Interviewer: The target is the divalent-cation tolerance protein CutA from Alphaproteobacteria: MSHSWTYTTWPDPDSAEAAAKQLIEEKLCACANVFRGMISVYRWQGKVETAQEAIMVLKTRTDLAPALCERIVALHPHDEPCVLSLPVDTAGSAAGFLDWIDRETRPSS

The starting binder is this nanobody: QLQLVESGGGLVQAGGSMRLSCAASRNIADYNMGWHRQAPGKQRELVAKIFSKGIYYADSVKGRFTISRDNTKNTVYLQMNSLKVEDTAVYYCAALDREKFKMYWGQGTQVTVSS

Predicted structure:
């Protein structure tokens, strides 16, 4: 079983936390980490802008990553939210934690 | 500074209808607009949003709730039909500045659905 972590950015930490709780309840990810106090620097319509944002990192099975991304986009307030899936190195990761991700993302009705 | 003021909440019997309004202090054409709710003991959840790609509804309200906007009045609406006791919550209007990526929230309006 392959595993992925998903990097996302949010306009505030409360929006990220609310989405995290819902995504975990839907078993699309095993856990999420919300980091406050991120400064985003980006280009918008020809100008370089800054924003104060939050980061949320989610851990899931790789086969769930597309569904997780789609659900995050649906819940996200932005038009084109930052949602990036990165692979987890199985050999370099704690096997017990990877097994826990599998258990927490097992489908139920 | 964008200010949002919700109105239209109150008490309604199950099966009834109610319309919420969100008045914005300035033009909202360049904002993504949404309604969120928070029931007692629950986390805040997205109910509906209007953004550049269209409209989204949470599964729990699809077919019963309609979000709309009137940019000439700087107002967003939530028409709520076939209300259920489970719809009881404080409803919050939210706006995202698409350029500055800054989120604004109203103070909320209470909706109580009695059986």
């Amino acid at each position: 079983m392959s595993h992925s972590w998903t990097y996302t950015t949010w306009p505030d930490p409360d929006s990220a936390e609310a989405a995290a709780k819902q995504l975990i309840e839907e078993k699309l990810c095993a856990c999420a980490n919300v980091f406050r106090g991120m400064i985003s620097v980006y280009r918008w319509q020809g100008k370089v802008e800054t924003a104060q944002e939050a980061i949320m990192v989610l851990k899931t099975r790789t086969d769930l990553a597309p569904a997780l991304c789609e659900r995050i986009v649906a819940l996200h307030p932005h038009d084109e939210p930052c949602v990036l899936s990165l692979p987890v190195d199985t050999a370099g990761s704690a096997a017990g934690f990877l097994d826990w991700i599998d258990r927490e993302t097992r489908p139920s009705s | 500074q964008l200010q949002l003021v919700e109105s239209g909440g109150g008490l309604v019997q199950a099966g009834g209808s109610m319309r919420l309004s969100c008045a914005a202090s300035r033009n909202i054409a360049d904002y993504n607009m949404g309604w969120h709710r928070q029931a007692p003991g629950k986390q805040r959840e997205l109910v509906a949003k209007i953004f550049s790609k269209g409209i989204y509804y949470a599964d729990s309200v699809k077919g019963r709730f309609t979000i709309s906007r009137d940019n000439t009045k700087n107002t967003v609406y939530l028409q709520m039909n076939s209300l259920k006791v489970e719809d009881t919550a404080v409803y919050y209007c939210a706006a995202l500045d698409r350029e500055k990526f800054k989120m604004y929230w109203g103070q909320g309006t209470q909706v109580t659905v009695s059986s």

How does it sit on CutA?

Designer: The structures and binding effects here are all computed predictions, not experimental measurements. Numbering runs sequentially along each chain, without an antibody scheme.

In the binder's CDR3, Leu96, Phe101 and Met103 cover a patch around target Pro11, Pro77 and His78, while Glu99 and Lys100 reach toward target Tyr42, Trp44 and Glu49. Binder Asn32, Ser52 and Arg98, one from each CDR, converge on Asp79 in a target loop. Binder Lys49 and Tyr56 meet the helix leading into that loop.

Interviewer: The first candidate is Ser52Asn/Phe101Pro, in CDR2 and CDR3. What happens?

Designer: It is predicted to diminish binding sharply. In the parent, the best design so far, Ser52 hydrogen-bonds to target Asp79, and Phe101 lies against target Trp10, Pro11, Glu53, His76 and His78. The candidate cannot be placed reliably. Proline may distort CDR3 by restricting its backbone, but either edit could be responsible.

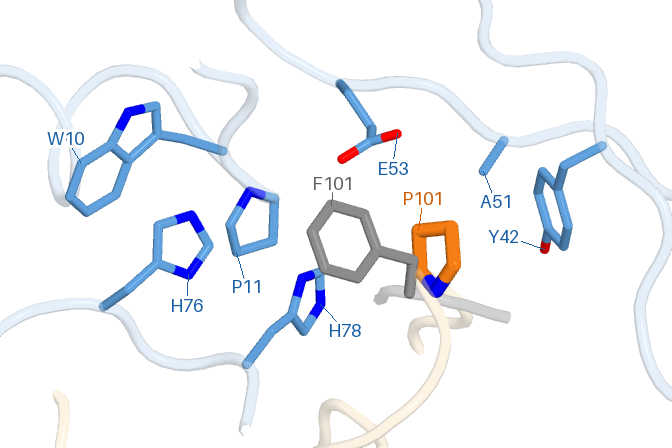
Phe101Pro, with the old side chain gray, the new one orange, and target residues including Trp10, Pro11 and His78 blue. Only one of the repeated predictions is pictured each time, with dashes for its possible hydrogen bonds; the discussion ignores those that don't recur across predictions.

Interviewer: What about Met103Ile, in CDR3?

Designer: That is expected to reduce affinity greatly. Methionine rests against target Pro11 and Pro77, and with isoleucine the binding arrangement becomes uncertain. Both are hydrophobic, so a flexible, unbranched chain may simply fit this parent better.

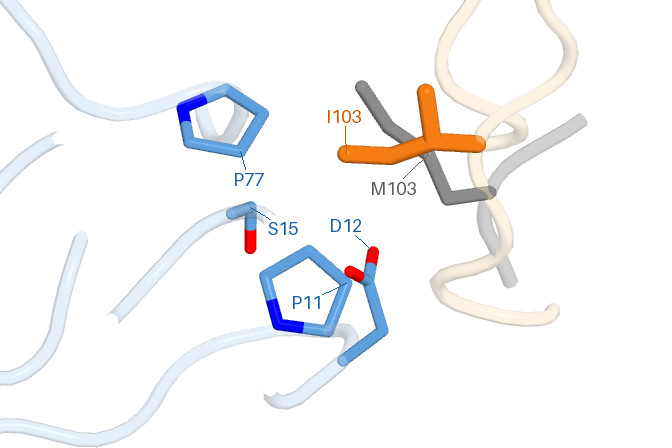
Met103Ile beside target Pro11, Asp12, Ser15 and Pro77.

Interviewer: And Tyr56Val/Glu99Tyr, in CDR2 and CDR3?

Designer: The pair is predicted to be strongly deleterious. Tyr56 hydrogen-bonds to target Arg71 and touches Ala74, while Glu99 lies against target Trp44 and bonds through its backbone to Tyr42. Valine lacks tyrosine's reach and hydroxyl, and a ring at 99 adds bulk, but without a dependable structure these remain guesses.

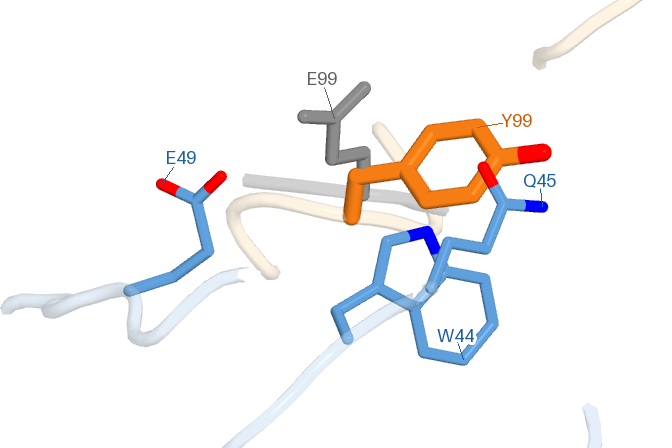
Glu99Tyr overlaid on the parent's pose, near target Trp44, Gln45 and Glu49.

Interviewer: How does Met103Leu fare?

Designer: It is predicted to diminish binding severely. Leucine branches farther from the backbone than isoleucine, yet it too gives no trustworthy complex. In this parent, methionine's fit against target Pro11 and Pro77 seems to take more than hydrophobicity.

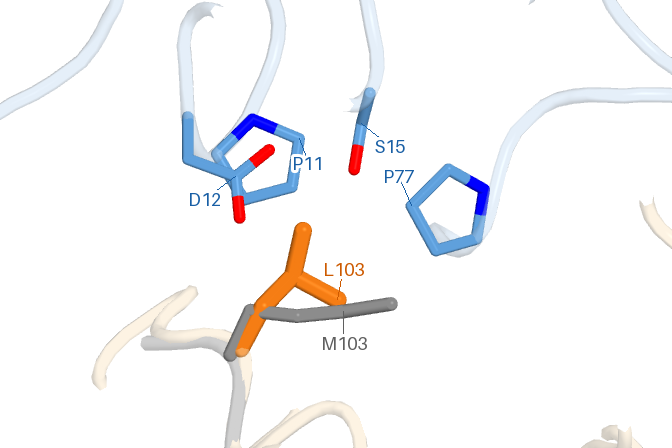
Met103Leu overlaid on the parent's pose, near target Pro11 and Pro77.

Interviewer: What comes of Asn32Asp/Tyr56Arg, in CDR1 and CDR2?

Designer: A large reduction in affinity is expected, with no settled pose. Asn32 hydrogen-bonds to target Asp79 and the backbone of Pro77. Aspartate would remove its donor group and put a negative charge by an acid, while arginine at 56 would face target Arg71. Either repulsion could contribute.

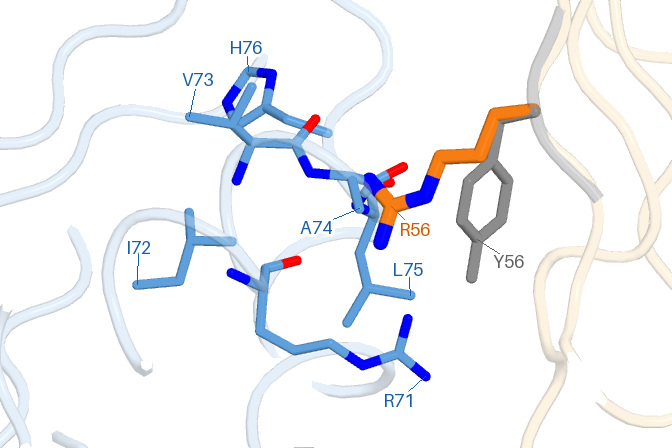
Tyr56Arg overlaid on the parent's pose, along target Arg71 to His76.

Interviewer: What about Phe51Asn/Phe101Val, in CDR2 and CDR3?

Designer: This is predicted to boost binding, and it becomes the parent. Phe51 only grazes target Asp79, whereas asparagine sits against it and forms a hydrogen bond, plausibly a better match for a carboxylate. Val101 keeps target Pro11 and Glu53, gives up Trp10, His76 and His78, and picks up Tyr42 and Ala51.

Nearby, binder Arg98 gains contact with target Trp44 and a backbone hydrogen bond to His78, while binder Ser52 loses its backbone bond to target Asp79. Neither edit can take the credit alone.

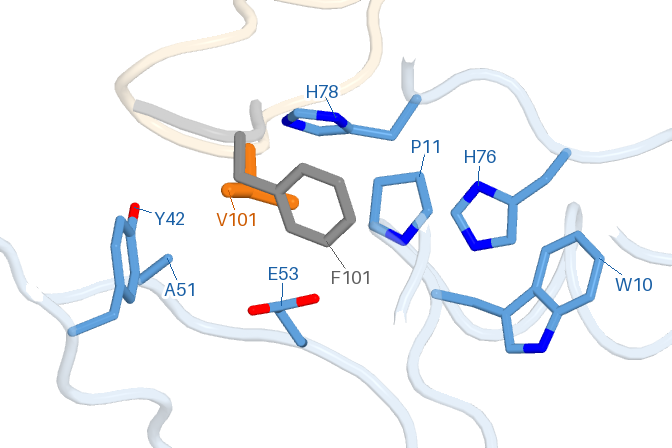
Phe101Val among target Trp10, Pro11, Tyr42, Ala51, Glu53 and His78.

Interviewer: On that parent, what does Glu99Val/Met103Phe do?

Designer: It is predicted to be highly deleterious. Glu99 contacts target Trp44 and Glu49, and Met103 now touches target Asp12 as well as both prolines. Valine would remove a like-charge pairing with Glu49, but it is short, and phenylalanine may be too bulky. The modelled complex is too uncertain to separate these effects.

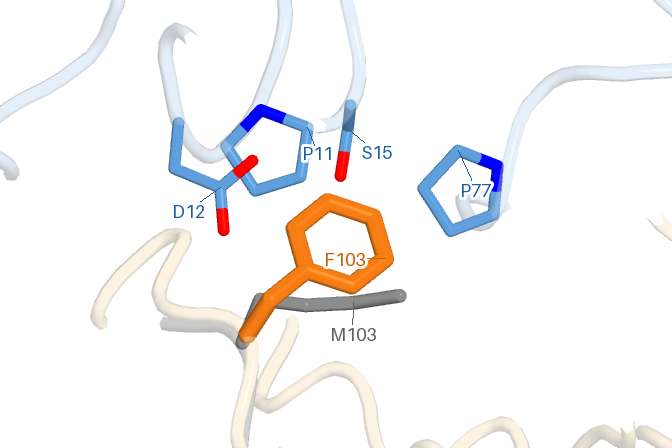
Met103Phe overlaid on the parent's pose, near target Pro11, Asp12 and Pro77.

Interviewer: And Asn32His alone?

Designer: It is expected to reduce affinity drastically, leaving the binder's placement unclear. Histidine can form hydrogen bonds, but its larger ring probably cannot bridge target Asp79 and the Pro77 backbone as the small amide does.

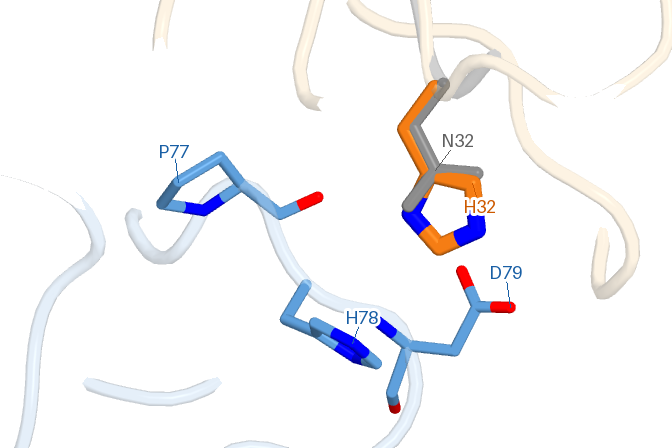
Asn32His overlaid on the parent's pose, beside target Pro77, His78 and Asp79.

Interviewer: How about Asn51Ser/Leu96Arg?

Designer: Together they are predicted to diminish binding greatly, and no convincing pose emerges. Serine may fall short of target Asp79, which Asn51 reaches. Arginine would bring a charge to where Leu96 nestles against target Pro11, Pro77 and His78. Either could be costly.

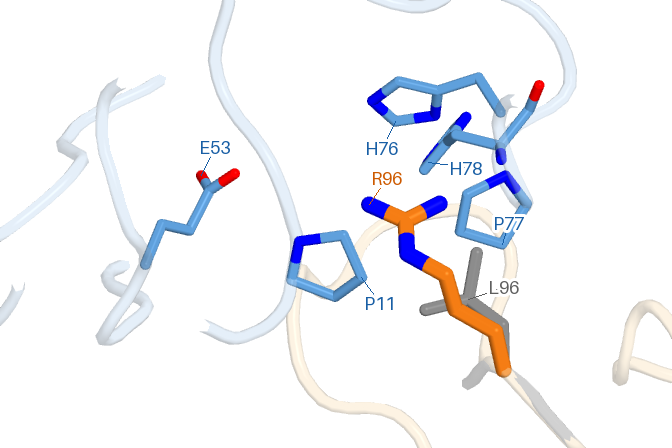
Leu96Arg overlaid on the parent's pose, near target Pro11, Pro77 and His78.

Interviewer: What does Met103Ile do in the current parent?

Designer: Again it is predicted to be strongly deleterious. Methionine's contacts with target Pro11, Asp12 and Pro77 give way to an unreliable complex, so the edits at 51 and 101 do not appear to make isoleucine acceptable.

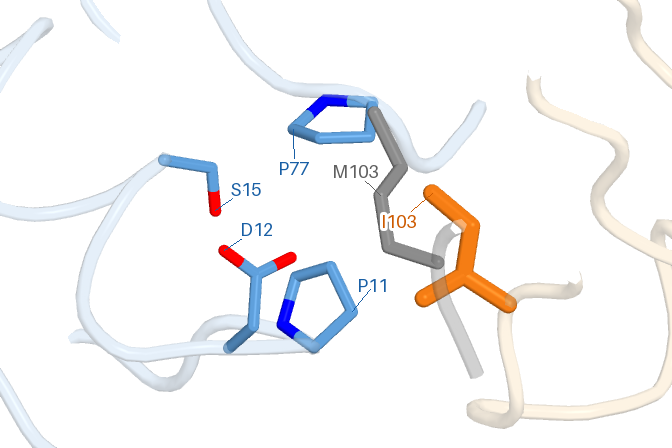
Met103Ile with target Pro11, Asp12, Ser15 and Pro77.

Interviewer: And Lys53Tyr, in CDR2?

Designer: That edit is expected to reduce affinity steeply. Lys53 lies along target Asp79 and Glu80 and forms a salt bridge with the latter. Tyrosine's position is unresolved, but losing a positive charge beside two acids is a likely cost.

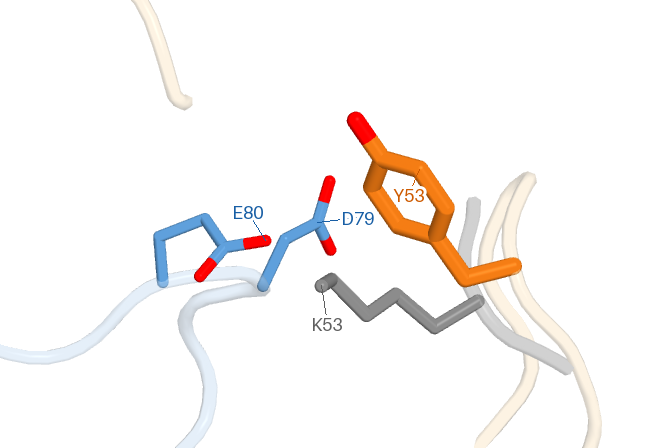
Lys53Tyr overlaid on the parent's pose, beside target Asp79 and Glu80.

Interviewer: What happens next door with Ser52Arg?

Designer: It is predicted to diminish binding. Serine hydrogen-bonds to target Asp79, and arginine offers that residue a salt bridge and a backbone hydrogen bond. However, binder Asn51 loses its close fit against Asp79, and binder Glu99 its fit against target Glu49. Accommodating the long side chain may cost more than the salt bridge returns, though the contacts do not settle this.

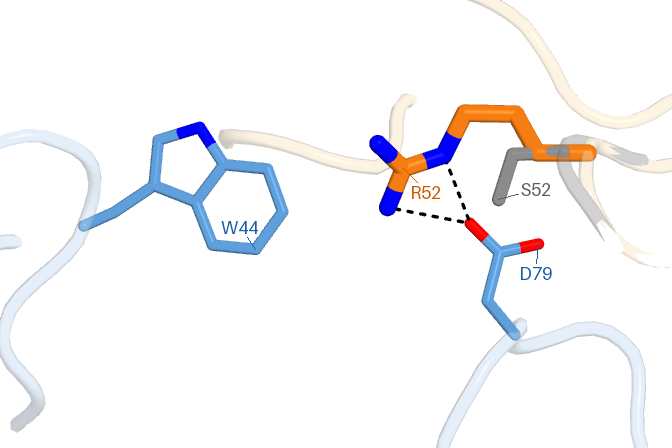
Ser52Arg with target Trp44 and Asp79.

Interviewer: How does Lys49Ala/Asn51His, both in CDR2, turn out?

Designer: It is predicted to be severely deleterious, with no credible binding arrangement. Lys49 hydrogen-bonds to the backbone of target Val73, Ala74 and His76, at a helix end where exposed carbonyls suit a positive charge. Alanine cannot provide that cap. Histidine at 51 may also disturb the bond to target Asp79, so the cause is not isolated.

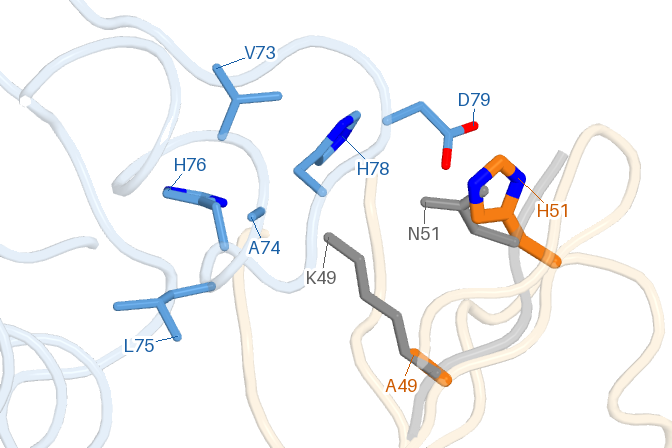
Lys49Ala/Asn51His overlaid on the parent's pose, near target Val73, Ala74, His76 and Asp79.

Interviewer: What about Val101His?

Designer: It is expected to enhance affinity, and it is carried forward. Histidine keeps valine's contacts with target Tyr42 and Glu53, trades Pro11 and Ala51 for His78, and adds a hydrogen bond to Glu53. A polar ring seems to suit this partly polar site. The gain comes even though binder Arg98 loses its salt bridge to target Asp79 and its backbone bond to His78.

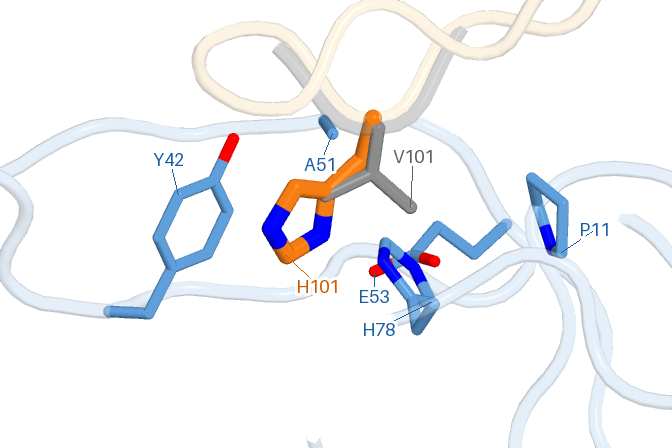
Val101His among target Pro11, Tyr42, Ala51, Glu53 and His78.

Interviewer: And the neighboring edit, Lys100His?

Designer: That is predicted to be neutral, so the parent keeps lysine. The salt bridge to target Glu49 disappears, and histidine only brushes target Tyr42, Glu49 and Ala51. Meanwhile, binder Arg98 regains its bridge to target Asp79. Either that compensates, or the Lys100 bridge contributes little.

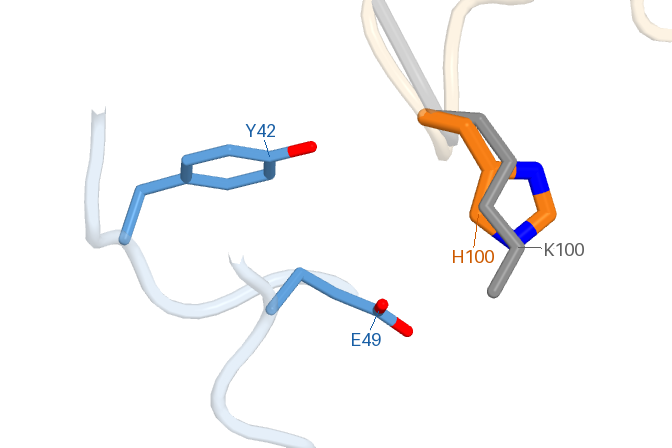
Lys100His near target Tyr42 and Glu49.

Interviewer: What does Leu96Phe do?

Designer: It is predicted to be beneficial, and this candidate becomes the parent. Phenylalanine touches the same target residues as leucine: Pro11, Pro77 and His78. Aromatic faces often sit well against proline and histidine rings, so it may cover the patch more snugly. Binder Arg98 also recovers its salt bridge to target Asp79, which could help.

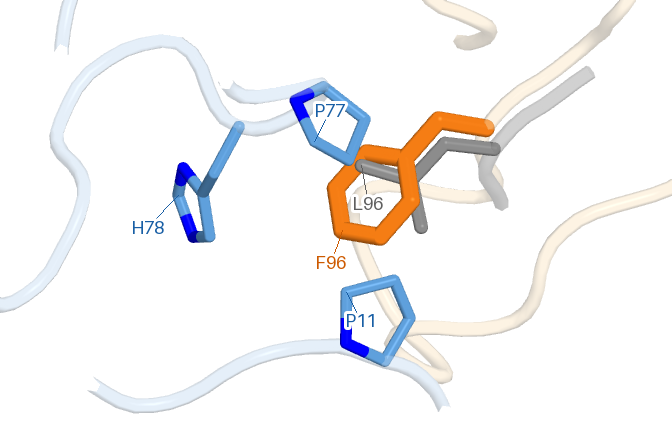
Leu96Phe beside target Pro11, Pro77 and His78.

Interviewer: How about Lys53Asn/Tyr56Gln?

Designer: The pair is expected to reduce affinity. Asn53 bonds to the backbone of target Asp79 but gives up the salt bridge to Glu80. Gln56 still touches target Ala74 but lacks tyrosine's hydrogen bond to Arg71. The new bond apparently does not make up for what is lost.

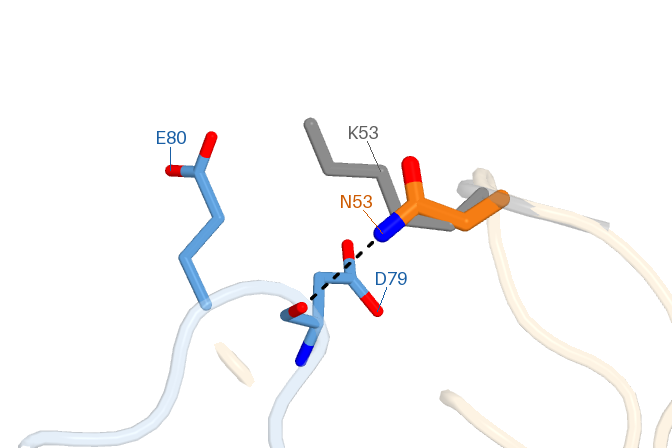
Lys53Asn beside target Asp79 and Glu80.

Interviewer: And Glu99Met/Met103Leu?

Designer: It is predicted to be neutral, and the parent stays. Met99 preserves the backbone bond to target Tyr42 and the contact with Trp44, and lies against Glu49 without a like charge. Leu103 retains target Pro11 but loses Pro77. Met103Leu alone is strongly unfavorable in the starting design, so either Met99 offsets it or this parent tolerates it better.

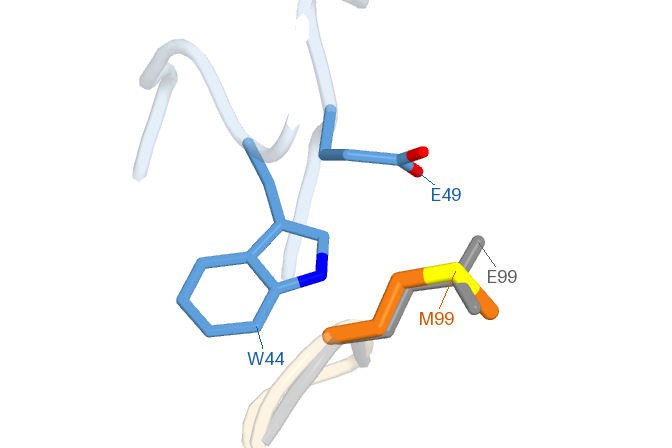
Glu99Met near target Trp44 and Glu49.

Interviewer: Which design comes out best overall?

Designer: The one carrying Phe51Asn/Leu96Phe/Phe101His. Its interface is confidently modelled, and together the edits are predicted to boost binding greatly over the start. Its sequence is: QLQLVESGGGLVQAGGSMRLSCAASRNIADYNMGWHRQAPGKQRELVAKINSKGIYYADSVKGRFTISRDNTKNTVYLQMNSLKVEDTAVYYCAAFDREKHKMYWGQGTQVTVSS

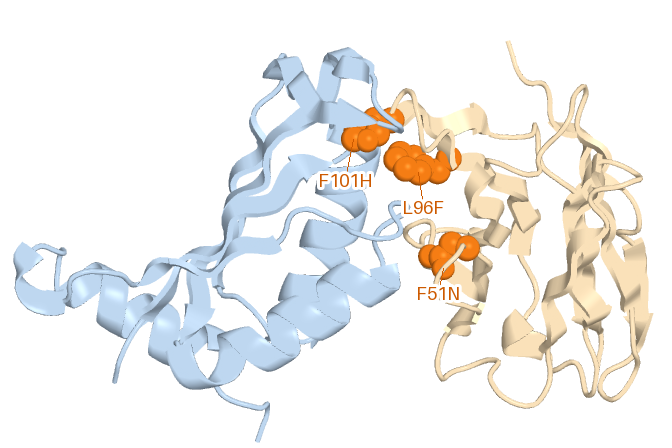
The whole final complex, with the target pale blue, the binder pale orange, and side chains that differ from the start as orange spheres.

Interviewer: So what does this target want from a binder?

Designer: The predictions favor surrounding target Asp79 and Glu80 with small hydrogen-bonding side chains at binder positions 32, 51 and 52, and positive charges at 53 and 98. At the target helix, they favor keeping binder Lys49 as a cap and Tyr56 alongside, although edits there come only in pairs. Over target Pro11, Pro77 and His78, they favor phenylalanine at 96, with flexible methionine at 103. At 101 they prefer histidine, which offers both a ring and a hydrogen bond to target Glu53. Positions 99 and 100 allow some variation.

They argue against histidine at 32, arginine at 52, tyrosine at 53 and isoleucine at 103, where leucine depends on context. Paired edits also cast suspicion on an acid at 32, a charge at 96 and proline at 101. An added salt bridge does not ensure better predicted binding, since the side chain also has to fit among its neighbors.